How can a binder cover a greasy patch while also satisfying the polar groups beside it? That is the problem posed by this site on a DUF4325 domain-containing protein from Actinomycetes, where helical phenylalanines and valines lie near strands bearing hydrogen-bond donors and acceptors. The binder is a nanobody of 119 residues. Every structure and binding outcome here comes from computation, not from measurement.

Target sequence: MGDRHVFEDSQDERGSRRYADAYLDGDGRLVLSIHDLGPVVEDFFGCFEYESFTTFSVEQTTRLRADLGEDLIAAIGERFASQRELAEYAAALVGSGEHWSRAGD

Starting binder sequence: EVQLVESGGGLVQAGGSLRLSCAASGFTVSFYDMGWYRQAPGKQRVVVASIFDGGSTRYPDSVKGRFTISRDNAKNTVYLQMNSLKPEDTAVYYCAKIDFFIGLNGWHWGQGTQVTVSS

A model of the two together, with the target as the first chain:
């Protein structure tokens, strides 16, 4: 329920949905997430849902907060137009986060 | 620059095996979701194997138990081991990389390698 910034919440002509955001998890880690649903996922994986997460450590997140601002999520929303821009900036500054993904029904 | 180069295709008799390779450059394969796809003449490209960043894999029922996707991070290469091949497996096989930050619309594809299974 904490702060989050939504980069994308879109639906295409076929009803496929994409949701992309950034938030702080319960341990204070910056998380970038993507959820794709529907026909586009069926095209690529033969199932209904794809999700992907990139999680920066508490130390990486602390360094990002020091660089971008104390209210990290607000600073992210103000500065970056896309999740890709944020991800590239963060990786260059503090290193890549841990990535995890899955597809299923 | 991202490049994916498939190889290992050819002509094989039904019941035989082939191993396809997808040599990647311009990115590290272990950081991305990867997949193998095939396109038979007159048909749409369909998934036959996926490997996700966490190491899990997914296969359609038509190939489950016969095909295995794997990766060799030292060689930056993804493989598709195809066993118990059937004439229905005849297709051009493509390797693909998912770009997490563009989503499924940001896939990069290789040129494909032909697999022909004769009866």
């Amino acid at each position: 329920m904490g702060d989050r910034h939504v980069f994308e919440d879109s639906q295409d002509e076929r009803g496929s949905r994409r949701y992309a955001d950034a938030y702080l998890d319960g341990d204070g880690r910056l998380v970038l997430s993507i959820h794709d649903l529907g026909p586009v996922v069926e095209d690529f994986f033969g199932c209904f849902e794809y999700e992907s997460f990139t999680t920066f450590s508490v130390e990486q997140t602390t360094r990002l907060r020091a660089d971008l601002g104390e209210d990290l999520i607000a600073a992210i929303g103000e500065r970056f137009a896309s999740q890709r821009e944020l991800a590239e900036y963060a990786a260059a500054l503090v290193g890549s986060g841990e990535h995890w993904s899955r597809a299923g029904d | 620059e991202v490049q994916l180069v498939e190889s290992g295709g050819g002509l094989v008799q039904a019941g035989g095996s082939l191993r396809l390779s997808c040599a990647a450059s311009g990115f590290t394969v272990s950081f991305y979701d990867m997949g193998w796809y095939r396109q038979a003449p007159g048909k749409q490209r369909v998934v036959v194997a996926s490997i996700f960043d966490g190491g899990s894999t997914r296969y359609p029922d038509s190939v489950k138990g016969r095909f295995t996707i794997s990766r060799d991070n030292a060689k930056n290469t993804v493989y598709l081991q195809m066993n118990s091949l059937k004439p229905e497996d005849t297709a051009v096989y493509y390797c693909a990389k998912i770009d997490f930050f563009i989503g499924l619309n940001g896939w990069h594809w290789g040129q494909g390698t032909q697999v022909t299974v004769s009866s």

Numbering runs sequentially along each chain and follows no antibody scheme. Each candidate is made from, and compared with, the best design so far, called the parent.

In the binder's CDR3 loop, Phe101 rests against the target's Gln83, Arg84 and Ala87. Should F101R be avoided?

Result: Not necessarily; it is predicted to be neutral here, and the parent stays. Arg101 touches target Ile34 and hydrogen-bonds to Gln83, but the salt bridge from binder Asp99 to target Arg84 disappears. Gains and losses may roughly cancel.

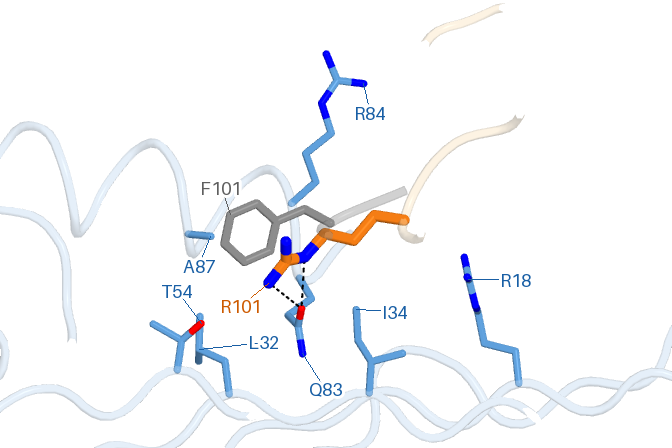
F101R, with the old side chain in grey, the new one in orange and target residues, including Ile34, Gln83 and Arg84, in blue. Dashes in these pictures mark polar contacts in a single prediction; the discussion ignores those that don't recur across predictions.

Binder Leu104, also in CDR3, lies against the target's helical Val40, Val41 and Phe44. Is L104F expected to enhance affinity or reduce it?

Result: It is expected to enhance it, and L104F is carried forward. Phe104 keeps those contacts and also reaches target Asp36 and Phe45. The larger, aromatic side chain probably covers this hydrophobic patch more fully.

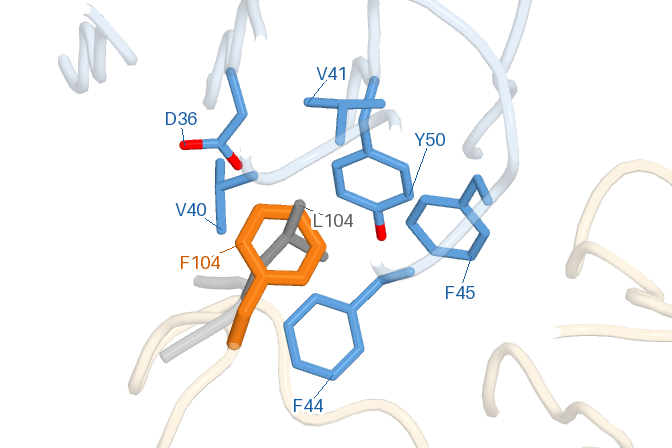
L104F beside target Asp36, Val40, Val41, Phe44 and Phe45.

With Phe104 in place, binder Phe101 touches target Leu32, Ile34, Gln83, Arg84 and Ala87. How does binding shift, if at all, with F101R in this parent?

Result: Predicted binding shifts downward, so the change is dropped. The model cannot place this candidate reliably, which leaves no new contacts to explain the decline.

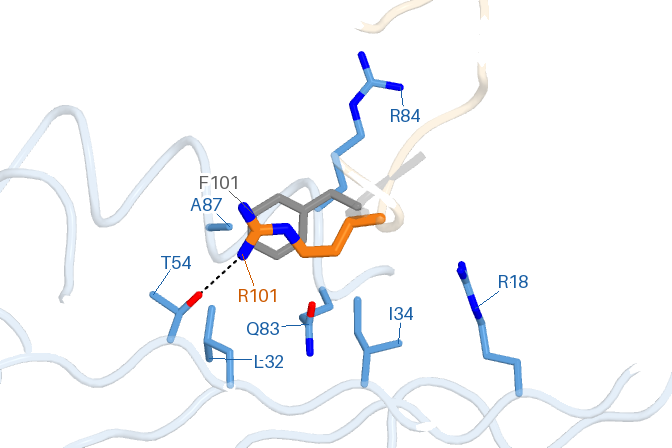
F101R among target Leu32, Ile34, Gln83, Arg84 and Ala87.

Asp53, in the binder's CDR2, touches target His99 and hydrogen-bonds to it. Does D53T reduce the binder's affinity for the target?

Result: No, computed affinity increases, and D53T joins the parent. Thr53 hydrogen-bonds to the backbone and side chains of target His99 and Ser101, while binder Gly54 gains a backbone-to-backbone bond with Ser101. Threonine is branched close to the main chain and suits extended conformations, so it may help CDR2 lie along this target strand.

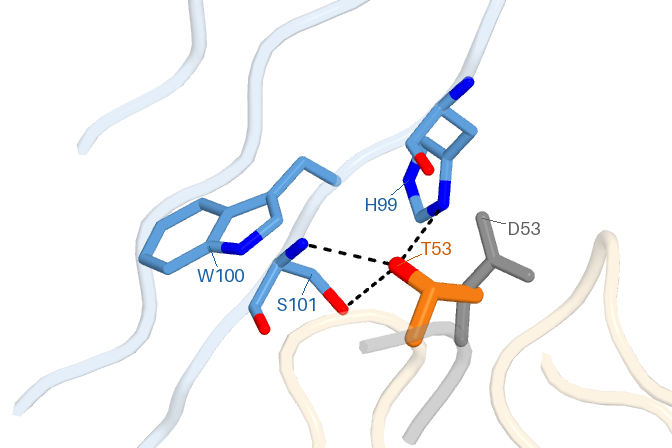
D53T next to target His99, Trp100 and Ser101.

The binder's Phe52, in CDR2, sits among target Phe45, Tyr50, Arg102 and Ala103. Does F52Y favour binding or disfavour it?

Result: It strongly disfavours predicted binding, and Phe52 stays. No trustworthy arrangement of the complex emerges. Tyrosine adds only a hydroxyl, so this spot may lack either the room or a polar partner for it.

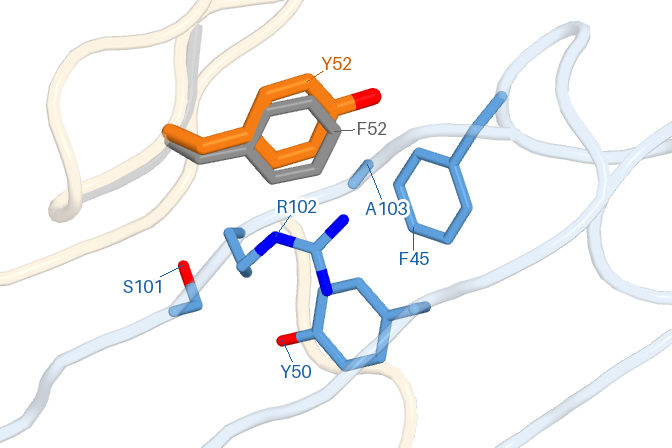
F52Y with target Phe45, Tyr50, Arg102 and Ala103.

In CDR1, binder Asp33 hydrogen-bonds to target Tyr50 and Ser101. Put plainly, does D33E help or harm binding?

Result: It harms modelled binding badly and is discarded. The candidate's placement is too uncertain to show contacts. Since glutamate keeps the charge and adds a methylene group, the hydrogen bonds plausibly depend on aspartate's shorter reach.

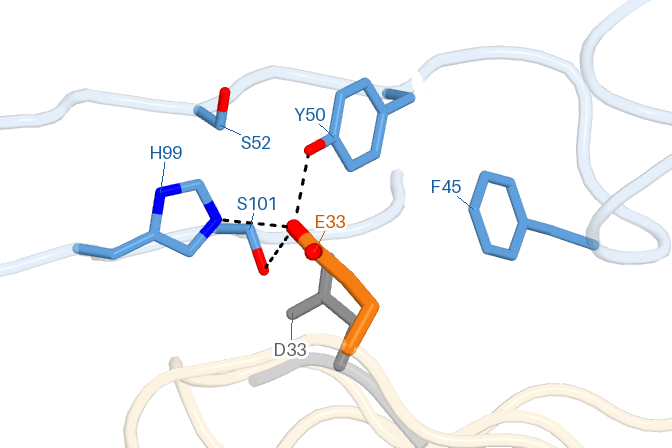
D33E near target Tyr50, His99 and Ser101.

The parent now carries D53T/L104F, and its Phe101 contacts target Ile34, Gln83 and Arg84. Should F101R be avoided in this setting?

Result: No, it boosts predicted binding and is kept. Arg101 lies against target Ile34 and Ala87 and hydrogen-bonds to Thr54 and Gln83, as suits a side chain with a hydrocarbon stem and a polar tip. The same change is neutral in the starting design and harmful with L104F alone. Only D53T separates that harmful case from this one, so a better anchored CDR2 may let CDR3 settle where arginine is useful.

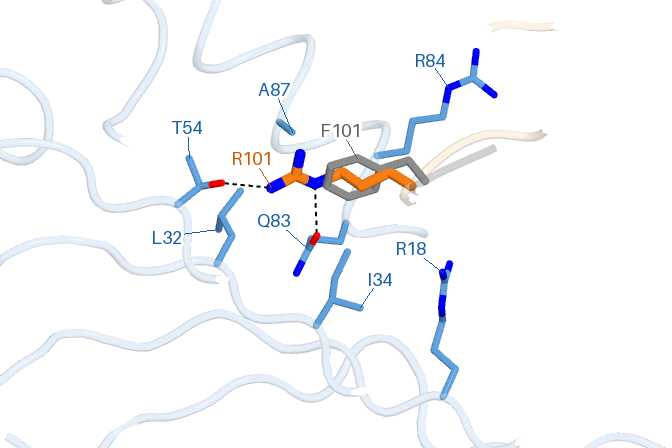
F101R with target Ile34, Thr54, Gln83 and Ala87.

Binder Tyr32, in CDR1, only grazes target Ser96. Is Y32T expected to be affinity-enhancing or affinity-reducing?

Result: It is expected to be neither, and the parent is unchanged. Thr32 has no lasting contact with the target, although binder Arg101 gains packing against target Gln83 and Arg84. Position 32 seems too peripheral for this exchange to matter.

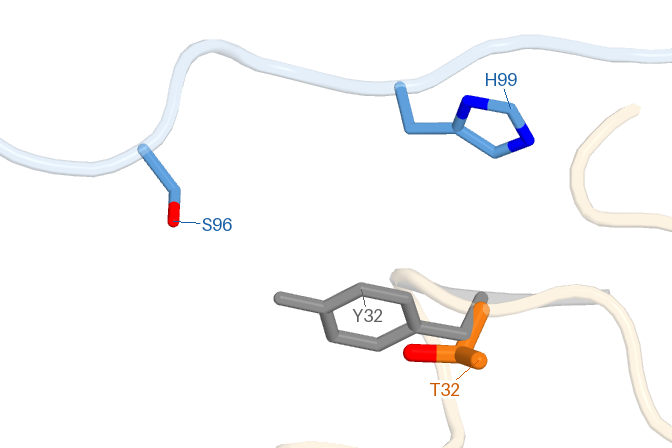
Y32T near target Ser96 and His99.

Trp107, in the binder's CDR3, leans on target Phe44. Can you tell how binding shifts, if at all, with W107F?

Result: It shifts upward in the prediction, and W107F is carried forward. Phe107 still meets target Phe44. Elsewhere, binder Arg101 gains contact with target His99, while some hydrogen bonds are lost, including its own to target Gln83. The smaller ring may fit more easily, but the contacts do not clearly explain the gain.

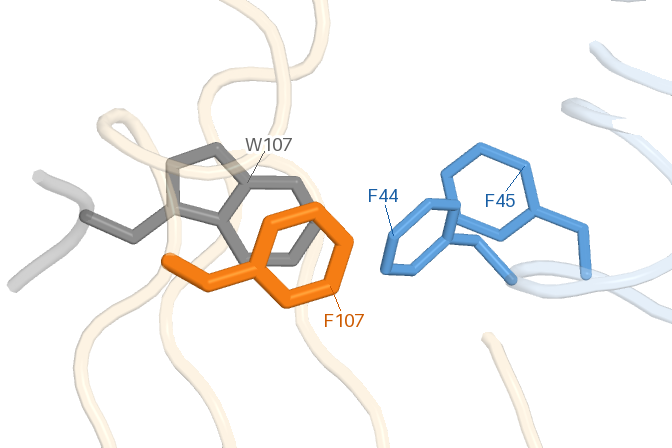
W107F beside target Phe44 and Phe45.

Binder Phe100, in CDR3, nestles against target Asp36, Val40, Phe44, Phe45 and Tyr50, and its backbone hydrogen-bonds to Arg18. Does F100Y reduce affinity?

Result: No, computed affinity seems steady, and the parent keeps Phe100. Tyr100 hydrogen-bonds to target Asp36 and reaches Ile34, but loses the Arg18 bond and the Val40 contact. The new interactions may simply compensate for those given up.

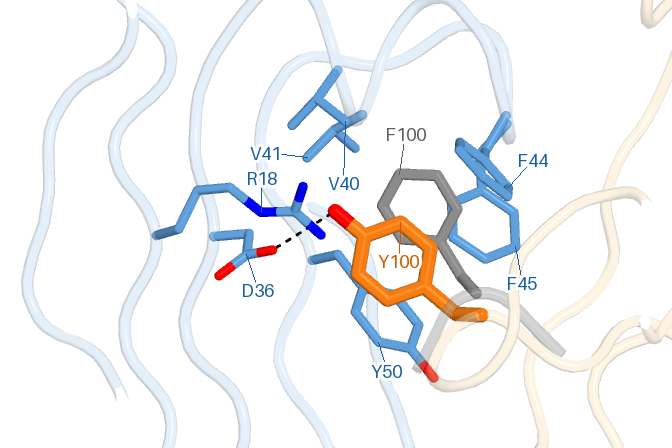
F100Y among target Arg18, Asp36, Phe44, Phe45 and Tyr50.

Methionine would replace the same binder ring, which touches target Phe44, Phe45 and their neighbours, with a flexible chain. Does F100M favour binding or disfavour it?

Result: Neither, it seems from the prediction, so Phe100 remains. Met100 preserves the backbone bond to target Arg18 and the packing with Asp36, Phe44, Phe45 and Tyr50, though not Val40. Taken with F100Y, this suggests that nonpolar bulk serves here whether or not it is aromatic.

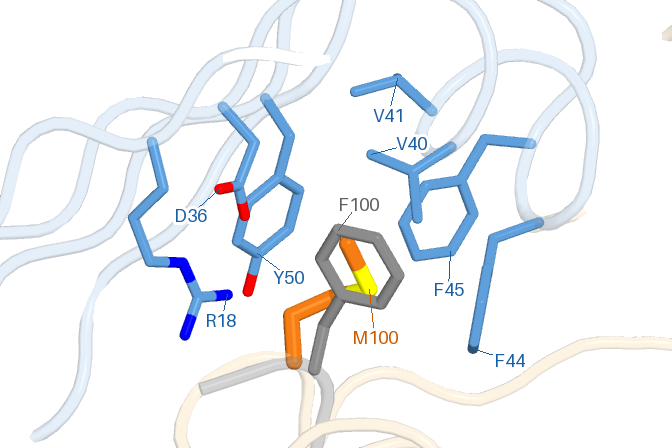
F100M with target Arg18, Asp36, Val40, Phe44 and Phe45.

Binder Gly54, in CDR2, shares a backbone-to-backbone hydrogen bond with target Ser101. In plain terms, does G54F help or harm binding?

Result: It harms predicted binding and is set aside. Phe54 touches target Trp100, but the backbones of binder residues 53 and 54 both lose their bonds to Ser101. Making room for the ring probably pulls the loop away from the strand.

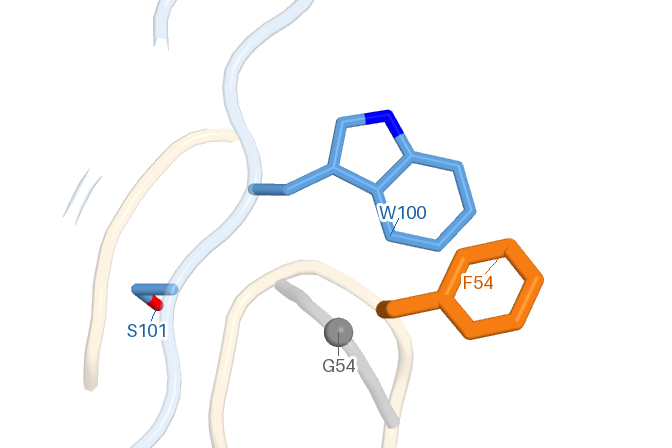
G54F next to target Trp100 and Ser101.

Tryptophan would put a larger ring system in place of binder Gly54, the backbone partner of target Ser101. Should G54W be avoided?

Result: Yes, modelled binding drops sharply, and the parent stands. Trp54 also meets target Trp100 and forfeits the same backbone bonds. In addition, binder Thr53 loses a side-chain bond to target Ser101, and binder Phe52 loses contact with target Arg102. Greater bulk appears to spread the disturbance along CDR2.

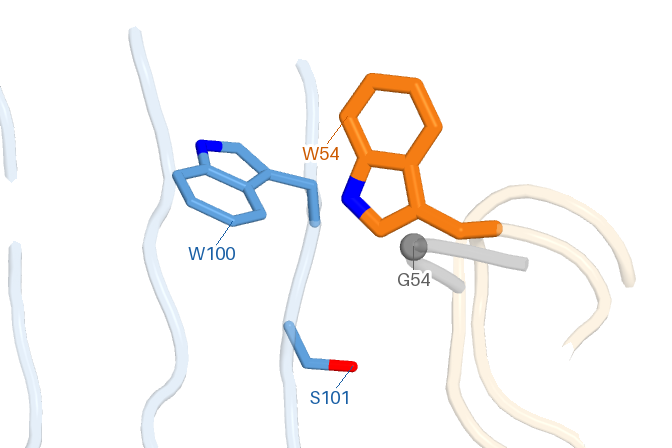
G54W next to target Trp100 and Ser101.

Further along CDR2, binder Ser56 just brushes target Arg102. Is S56T expected to raise affinity or lower it?

Result: It is expected to do neither, and Ser56 is retained. Thr56 makes the same glancing contact, and nothing else in the interface changes. The added methyl group probably has little to engage.

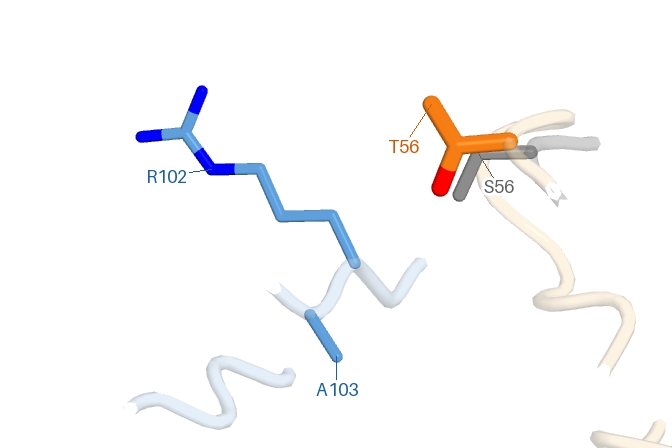
S56T near target Arg102 and Ala103.

Binder Arg58, in CDR2, lies along target Cys47, Ala103 and Gly104 and forms a salt bridge with Asp105. Which way, if any, does binding shift with R58K?

Result: It shifts far downward in the prediction, so Arg58 stays. Lys58 keeps the salt bridge and the contacts with target Cys47 and Ala103, losing only Gly104. Arginine's broad, flat guanidinium group may suit this surface better, but so small a difference in contacts does not account for so large a fall.

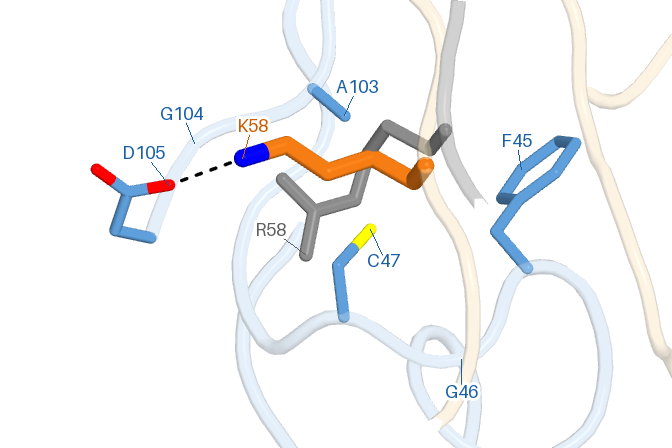
R58K with target Cys47, Ala103, Gly104 and Asp105.

Isoleucine would add a branched, aliphatic side chain where binder Gly54 pairs with the backbone of target Ser101. Does G54I reduce affinity?

Result: Yes, computed affinity decreases, and glycine is kept. Ile54 preserves the backbone bond and touches target Arg102, but binder Thr53 loses its packing with target His99 and its bond to that residue's backbone. Every replacement tried at position 54 disturbs Thr53, suggesting that the loop relies on glycine's small size or flexibility.

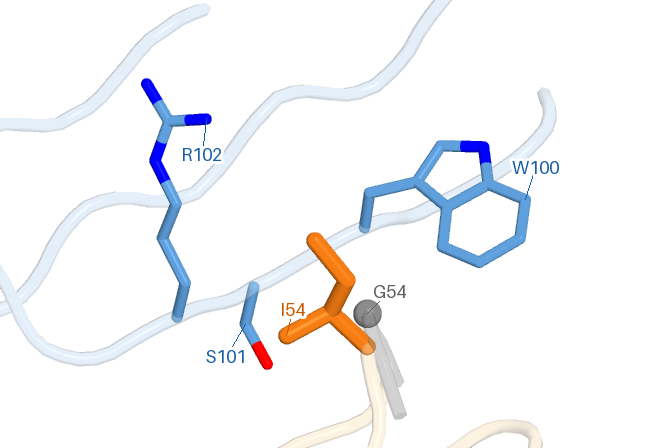
G54I beside target Trp100, Ser101 and Arg102.

Tyrosine would bring an uncharged ring to the place where binder Asp33 hydrogen-bonds to target Tyr50 and Ser101. Does D33Y favour binding or disfavour it?

Result: The prediction disfavours it heavily, and the change is rejected. The model finds no dependable way to seat this candidate. Glutamate and tyrosine differ in charge but are both larger than aspartate, which points to limited space at this position.

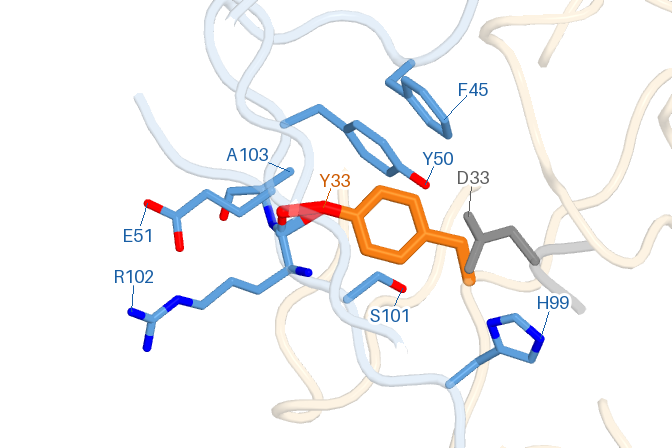
D33Y among target Phe45, Tyr50, His99 and Ser101.

The best design overall carries D53T/F101R/L104F/W107F. It is predicted to bind far better than the starting design, and its interface is modelled with confidence.

Final binder sequence: EVQLVESGGGLVQAGGSLRLSCAASGFTVSFYDMGWYRQAPGKQRVVVASIFTGGSTRYPDSVKGRFTISRDNAKNTVYLQMNSLKPEDTAVYYCAKIDFRIGFNGFHWGQGTQVTVSS

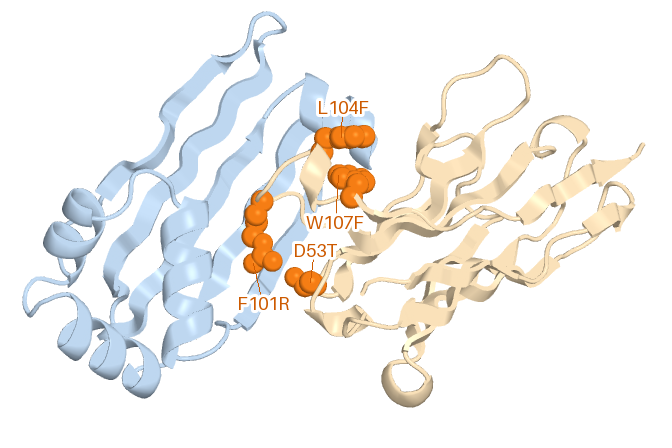
The whole final complex, with the target in pale blue, the binder in pale orange and the side chains that differ from the start as orange spheres.

Around the target's Phe44 and Phe45, the predictions favour hydrophobic cover, supplied by binder Val47, Phe52, Ile98, Phe100, Phe104 and Phe107. Phenylalanine is preferred to leucine at 104 and to tryptophan at 107, so fit seems to count for more than size; in the final model both touch only target Phe44. Binder position 100 accepts tyrosine or methionine about as well as phenylalanine.

For the polar part of the site, they favour a short aspartate at binder position 33 to meet target Tyr50 and Ser101, threonine at 53 and glycine at 54 to follow the target strand from His99 to Ser101, and arginine at 58 beside target Asp105. Arginine at binder position 101 is favoured only in the parent that already has Thr53 and Phe104, so a change must be judged in its context. Threonine at the peripheral binder positions 32 and 56 makes little difference.

The predictions argue against bulky side chains at binder position 54 and larger ones at 33. They also warn against assuming that a similar residue is safe at a closely fitted position: D33E, F52Y and R58K all look mild, yet each costs a great deal of predicted binding.